Researcher: A proline, the second of two in a row, marks the site on our target, a bacterial protein of the uracil DNA glycosylase superfamily.

The target sequence is: MQLPNKELREILLPAYLPCSHYGTCREAQFHPELGQVLRGFLGATGAPEDVEVVMVFSEPGHPHPKEQYSAKCPPEQLLNESLSYVYECFASGTDAFHRNARWFIDQLYPDQPFDQQLRHVWLTEGRLCSITKEIGSTTDKTCSSRYLSQQLSVLPNAIVVAFGGKAQRYLNALNVVFIKAFALSPPGANHKPAKPSWETAISKIQDPRSKIQDRR

The starting minibinder, 67 residues long, is: MSELIRRAERFLEERGFTALAEAAREYGAAYIREMYEDGENVTFDDLLDYLARLVYGMSYEEFLRRR

Predicted complex (target, then binder):
């Protein structure tokens, strides 16, 4: 497993420090020993210019029962530990979300091992913290304004795909052009139009004209 | 929203599809809420299809064909 490029790491490392928004960021928690750290990003293991696709989701899922990280370690170590865990979830296909995401990437870069595919793909979230309860609206855009906008600014060649309405609203607020698709995680992933929307997104990414024009 | 779930429940129970009716009661609201927030209006057929996919891993139409 290789780390994201330096540019993305520099943007994301501050998120592992005490967040000034915890008081306003409802249901966010930071308890490394309980698996509650900022996570949900992976890839971009080459140069920033090598990233061709950014896959944006709404927020990380709940920590798995045995997910835990070192409680008293520097941000760099927490980033390493959380990325290693996230990598293994995608590598093993631990749930429907991870399997669907791997399927999507496999369609874009067939016959390449996952480590090679990750040179060209950046997976990230509009909101970096897990939440303990489902929040229906994406009313708080502080995290996406602070972190997602910076991530996109260092990836000049990437086509952005947003999975699910929450991710799409975060990107709309940032005035980012993106391809729409339904969520890769249940319940949205089980919606009948979901898989056709993923296939359409893949076709749009693979159309040579889409690399020249943003979709507005 | 609760009306669509109640309609699906009655429809499924009348046909003896007890597992699907139970899933409608337990999971239907979360599905409808997520889709509404995505700007989707869930139809009765959408709900039946979601439930069949949740419980049996197949479309509602395919579920019916196997009976």
């Amino acid at each position: 497993m290789q780390l994201p490029n330096k540019e993305l790491r520099e943007i994301l490392l501050p998120a592992y420090l005490p967040c000034s928004h915890y008081g306003t960021c409802r249901e966010a928690q930071f308890h490394p020993e309980l698996g509650q750290v900022l996570r949900g990003f992976l890839g971009a293991t080459g140069a920033p210019e090598d990233v061709e696709v950014v896959m944006v989701f709404s927020e990380p899922g709940h920590p798995h029962p045995k997910e835990q990280y070192s409680a008293k370690c520097p941000p760099e170590q927490l980033l390493n530990e959380s990325l290693s865990y996230v990598y293994e979830c995608f590598a093993s296909g631990t749930d429907a979300f991870h399997r669907n995401a791997r399927w999507f990437i496999d369609q874009l870069y067939p016959d390449q091992p996952f480590d090679q595919q990750l040179r060209h793909v950046w997976l990230t979230e509009g909101r970096l913290c897990s939440i303990t309860k489902e929040i229906g609206s994406t009313t708080d855009k502080t995290c996406s304004s602070r972190y997602l906008s910076q991530q996109l600014s260092v990836l000049p060649n990437a086509i952005v795909v947003a999975f699910g309405g929450k991710a799409q609203r975060y990107l709309n607020a940032l005035n980012v052009v993106f391809i729409k698709a339904f969520a890769l995680s249940p319940p949205g992933a089980n919606h009948k139009p979901a898989k056709p929307s993923w296939e359409t997104a893949i076709s749009k990414i693979q159309d040579p004209r889409s690399k020249i024009q943003d979709r507005r | 929203m609760s009306e669509l779930i109640r309609r699906a429940e009655r429809f499924l129970e009348e046909r003896g599809f007890t597992a699907l009716a139970e899933a409608a009661r337990e999971y239907g609201a979360a599905y409808i809420r997520e889709m509404y927030e995505d700007g989707e209006n869930v139809t009765f057929d959408d709900l039946l299809d979601y439930l069949a996919r949740l419980v049996y891993g197949m479309s509602y139409e395919e579920f019916l064909r196997r009976r």

How do they meet?

Modeller: Every structure and outcome here is computed, and none is measured. That proline is P187, and like all residues numbered above 100 it belongs to the target. Against it lie Y31 and E34 from the binder's second helix and Y50 from its third. The second helix also reaches the target's G165, R169 and H191. Each variant is made from, and compared with, the best design so far, the parent sequence.

Researcher: What does E34M do?

Modeller: Predicted binding is much weaker. E34 rests on P187 and hydrogen-bonds to the G188 backbone, whereas the variant has no reliable pose. Methionine has similar reach but no carboxylate, so losing that bond is a plausible cause.

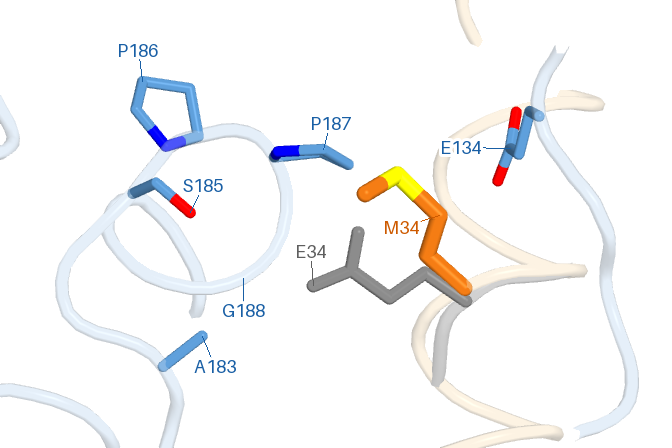
E34M is overlaid on the parent pose near P187 and G188, with the old side chain gray, the new one orange and target residues blue. Each close-up shows one of several predicted models, with close polar atoms joined by dashes; some don't hold up in repeat predictions, and the text doesn't count them.

Researcher: And E40R with D49E?

Modeller: This variant is a far poorer predicted binder. In the parent, loop residue E40 touches F182 and hydrogen-bonds to H191, while D49 in helix 3 meets K192. The variant cannot be placed with confidence. A long, positive arginine may suit that patch badly, but either mutation could be responsible.

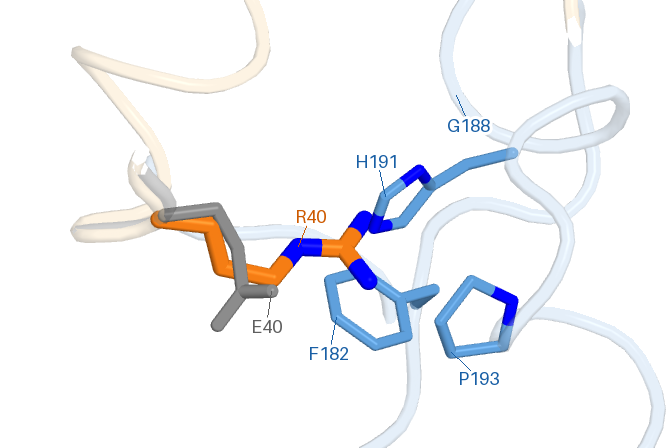
E40R is overlaid on the parent pose beside target F182 and H191.

Researcher: What about A29N with E40V?

Modeller: It outperforms the parent sequence in silico, and both mutations carry forward. V40 keeps the F182 contact without the bond to H191, and binder E37 gains a salt bridge to R169. Position 29 in helix 2 has no lasting target contact before or after. A small hydrophobic side chain may suit the F182 ring, though valine's contribution isn't isolated.

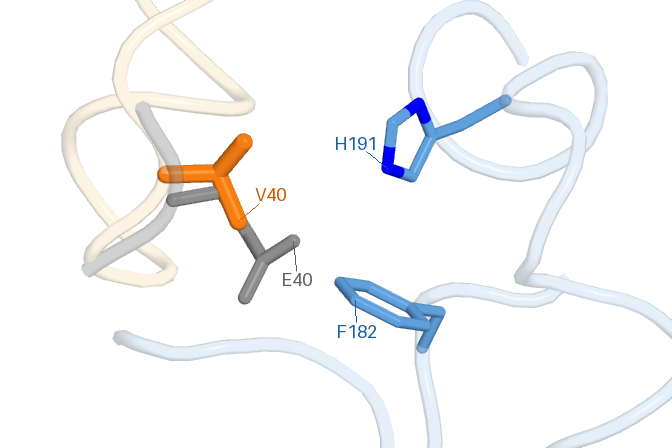
E40V is shown with target F182 and H191.

Researcher: How does E34L with V42M fare?

Modeller: It underperforms badly in silico, with no trustworthy pose. Leucine cannot make the glutamate's hydrogen bond to G188, which may explain the loss. V42, in the loop, has no steady target contact, but its replacement could also matter.

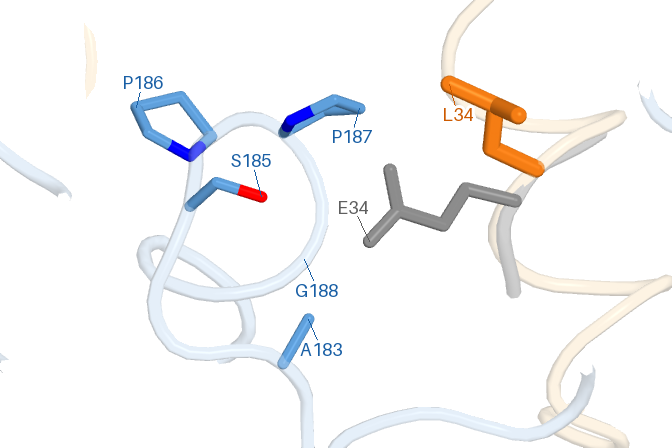
E34L is superimposed on the parent pose near target P187 and G188.

Researcher: And E34W alone?

Modeller: Predicted binding is far weaker, and the model settles on no clear placement. Tryptophan probably fits poorly against P187, and it lacks an oxygen to accept the hydrogen bond from G188.

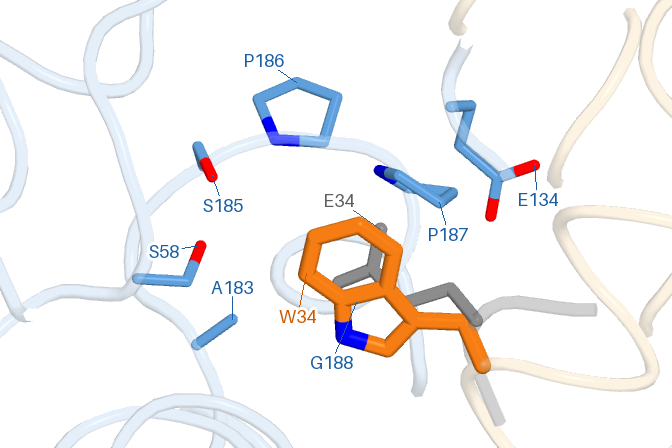
E34W appears beside target P186, P187 and G188.

Researcher: What happens with R53H, in helix 3?

Modeller: That gives a much poorer predicted binder. R53 lies against K192 despite their shared positive charge, and the histidine variant has no dependable pose. Arginine's reach may be worth more than the repulsion costs.

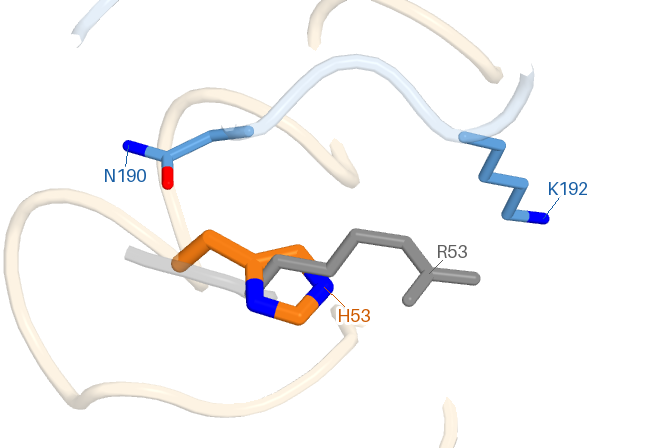
R53H is shown with target N190 and K192.

Researcher: What about G28A with D38N?

Modeller: The pair strongly underperforms in silico. D38 touches G164 and F182 and hydrogen-bonds to the G165 backbone, while G28, also in helix 2, has no stable target contact. The variant's placement is uncertain, so the contacts cannot tell us which mutation does the harm.

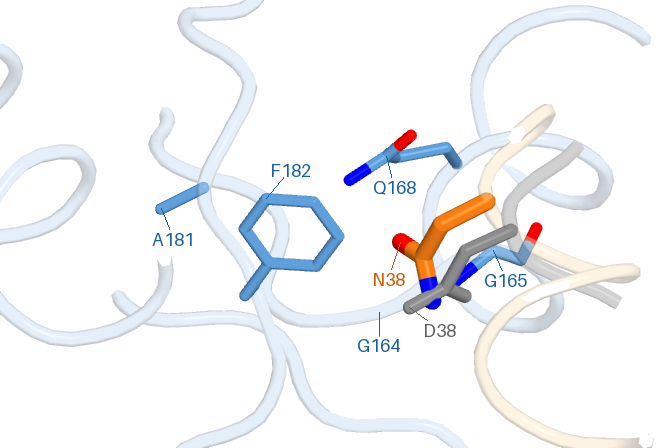
D38N is drawn near target G164, G165 and F182.

Researcher: And F11Y with Y36E?

Modeller: Predicted binding is stronger, and this becomes the parent sequence. Neither position 11 in helix 1 nor position 36 in helix 2 holds a steady target contact, before or after, so the contacts don't explain the gain.

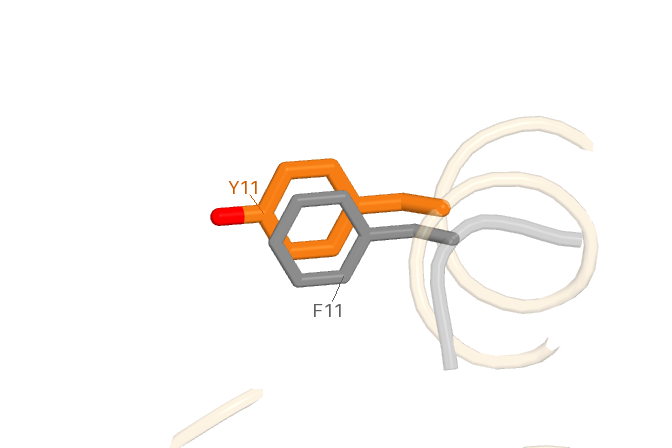
F11Y is shown with no target residue near enough to draw.

Researcher: What does Y31K do?

Modeller: It makes a far poorer predicted binder, with no reliable pose. Y31 lies against P187 and H191 and hydrogen-bonds to the histidine. A flexible, charged lysine probably cannot stand in for a flat ring carrying a fixed hydroxyl.

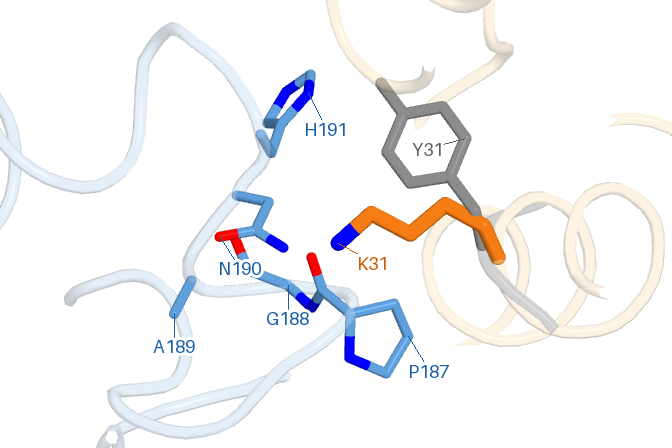
Y31K is overlaid on the parent pose beside target P187 and H191.

Researcher: What does Y50F do?

Modeller: Predicted binding is much stronger, and the mutation is kept. F50 contacts P187 and N190 just as the tyrosine does, so the contacts alone don't account for it. Only the hydroxyl is removed, which suggests that it costs something to bury here without a good partner.

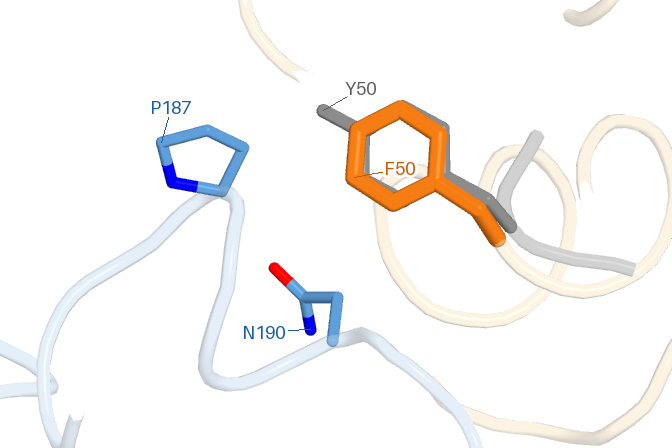
Y50F is shown against target P187 and N190.

Researcher: How about Y31N with L54H?

Modeller: This variant underperforms by a wide margin in silico and cannot be confidently placed. Asparagine can hydrogen-bond, but is probably too short to span P187 and H191 as Y31 does. L54 in helix 3 only grazes N190, though its mutation may share the blame.

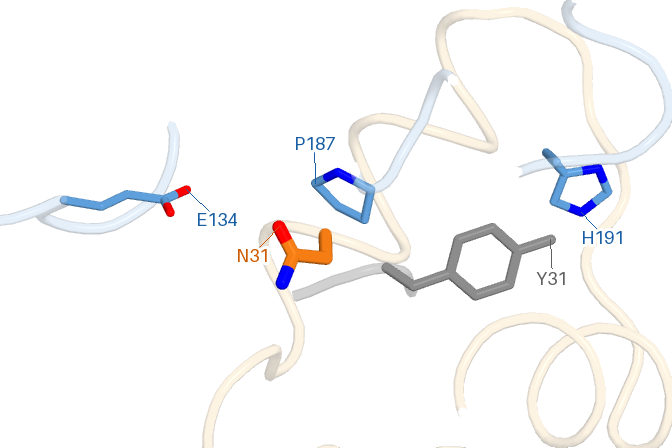
Y31N appears with target E134, P187 and H191.

Researcher: And Y31T on its own?

Modeller: Predicted binding is again far weaker, with no convincing pose. Threonine has a hydroxyl but holds it close to the backbone. I infer that the contacts with P187 and H191 need tyrosine's ring and reach.

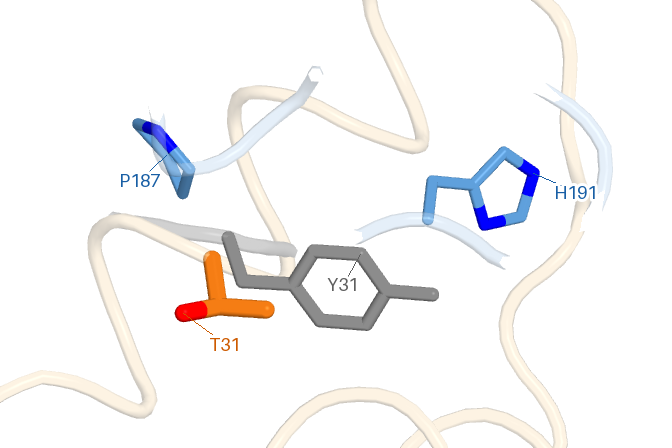
Y31T is superimposed on the parent pose near target P187 and H191.

Researcher: What comes of E37Y with D49W?

Modeller: It is a much poorer predicted binder. E37 touches S137 and holds R169 through a salt bridge and a backbone hydrogen bond. Y37 lies against G165, K166 and R169 with neither bond. W49 presses on K192, which D49 only brushes, and binder R53 loses its contact there. Either loss could outweigh the new packing.

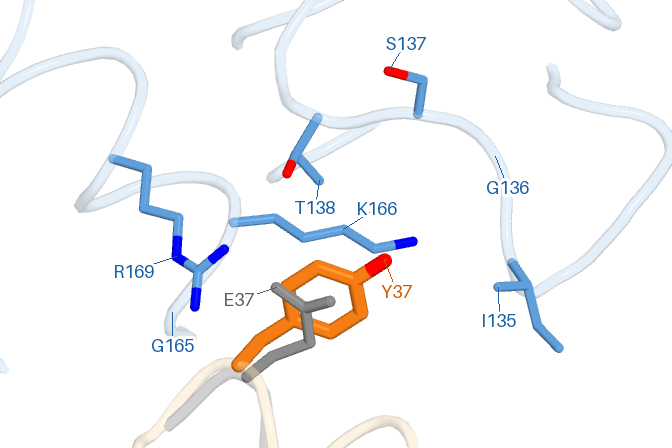
E37Y is drawn among target S137, G165, K166 and R169.

Researcher: What about F50L?

Modeller: It underperforms heavily in silico, and its placement is unreliable. Leucine is still hydrophobic, so the contact with P187 and N190 seems to depend on an aromatic ring, whose flat face generally packs well against proline.

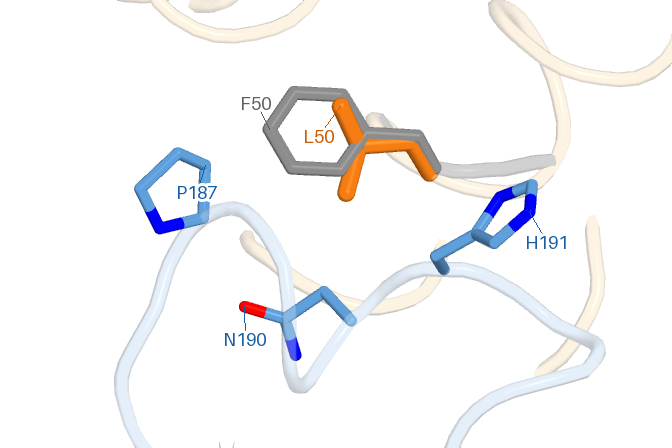
F50L is overlaid on the parent pose beside target P187 and N190.

Researcher: And E34Y with L54H?

Modeller: Predicted binding is much weaker. Y34 contacts I135, P187 and G188 but lacks the hydrogen bond to G188, while H54 skims N190 as leucine does. Elsewhere, M35 gains contact with F182 and D38 loses it, and E37 trades its R169 salt bridge for contact with I135 and a bond to the G136 backbone. The new contacts apparently fail to repay the lost ones, although the two mutations aren't separated.

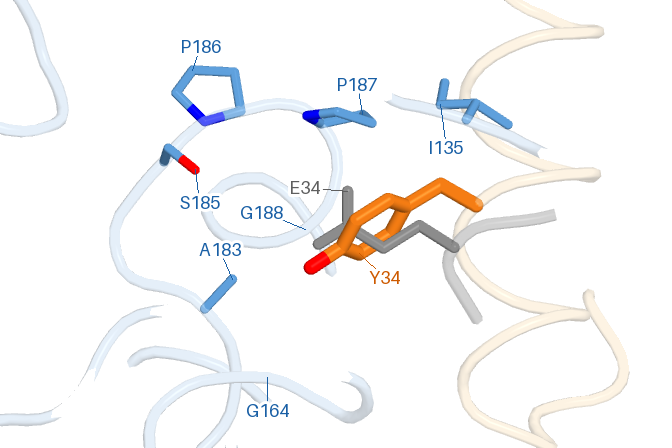
E34Y is shown with target I135, P187 and G188.

Researcher: How does E34L with D38E fare?

Modeller: The result is a far poorer predicted binder with no dependable pose. Leucine gives up the bond to G188, and the longer glutamate may misplace the group that bonds to G165 beside F182. The effect of D38E alone is unknown.

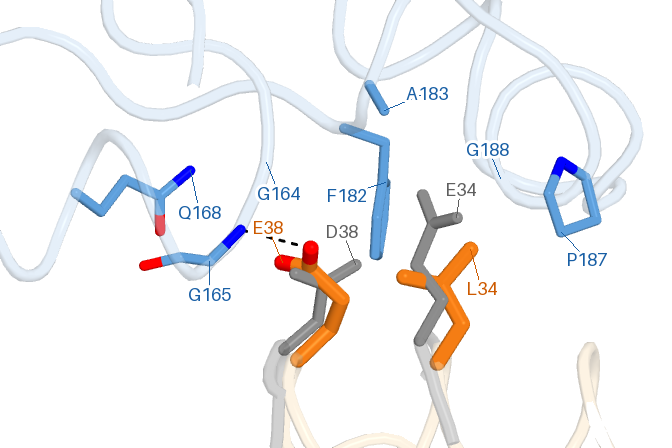
D38E and E34L appear near target G165, F182, P187 and G188.

Researcher: What does R33N change?

Modeller: Predicted binding is about the same, so the parent sequence stays. R33 in helix 2 only brushes I135, G136 and S137, and N33 makes no lasting contact, which suggests those light touches add little.

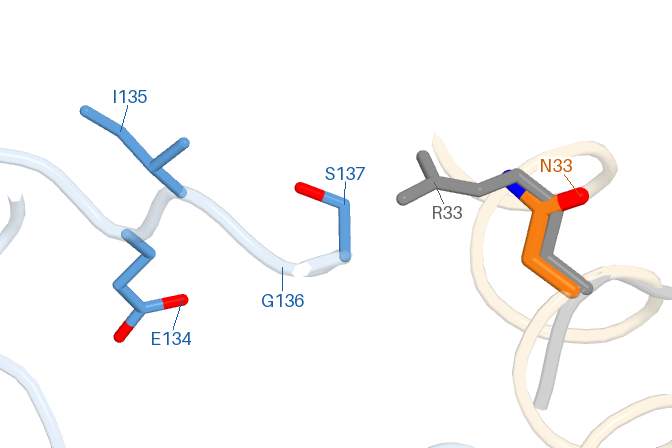
R33N is drawn beside target I135, G136 and S137.

Researcher: And D38N with Y56F?

Modeller: It roughly matches the parent sequence in silico and isn't kept. N38 preserves the G165 hydrogen bond and the F182 contact, and position 56 in helix 3 has no steady target contact either way. E37 loses its salt bridge to R169 and sits near the like-charged E134. An amide can apparently serve at 38, which points to G28A in the earlier pairing, although the parent has changed since.

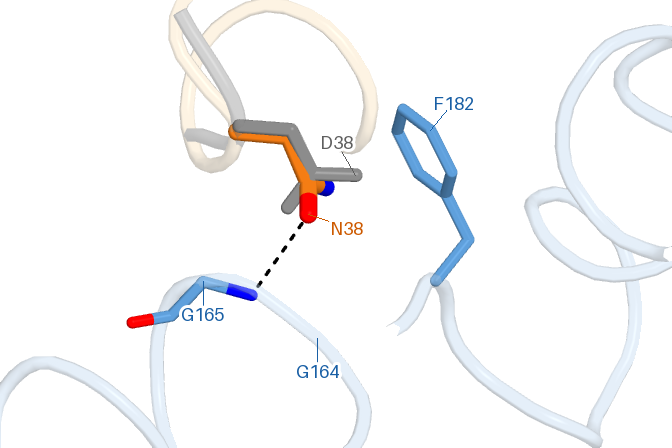
D38N is shown with target G164, G165 and F182.

Researcher: Which design is best overall?

Modeller: The one carrying F11Y, A29N, Y36E, E40V and Y50F. It is a far better predicted binder than the starting design, and its interface is modelled with confidence.

Its sequence is: MSELIRRAERYLEERGFTALAEAAREYGNAYIREMEEDGVNVTFDDLLDFLARLVYGMSYEEFLRRR

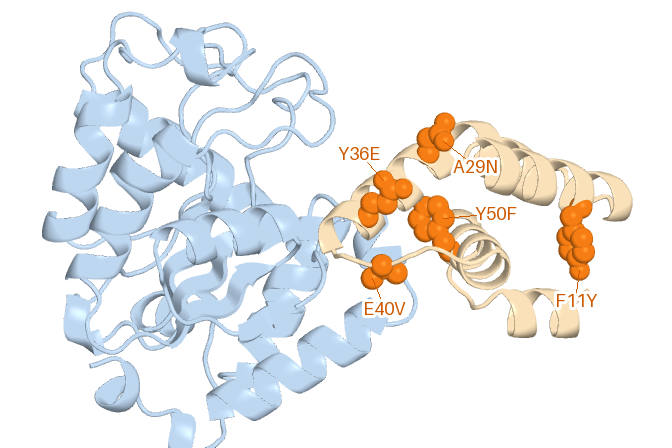
The final complex has the target in pale blue and the binder in pale orange, with side chains that differ from the start as orange spheres.

Researcher: So what does this target want from a binder?

Modeller: The predictions favor surrounding the target's P187 with a tyrosine at binder position 31 that also bonds to H191, a glutamate at 34 that bonds to the G188 backbone, and a phenylalanine at 50 that also meets N190. They favor the long arginine at 53, against N190 and K192, over histidine.

With less certainty, since the mutations come in pairs, they favor valine at 40 against F182, aspartate or asparagine at 38 for the G165 backbone, and glutamate at 37 facing R169, although that salt bridge seems dispensable. M35 touches H191 but is never varied, and position 33 tolerates asparagine.

They argue against hydrophobic or aromatic replacements at 34, against removing the ring at 31 or 50, and against a hydroxyl on the ring at 50.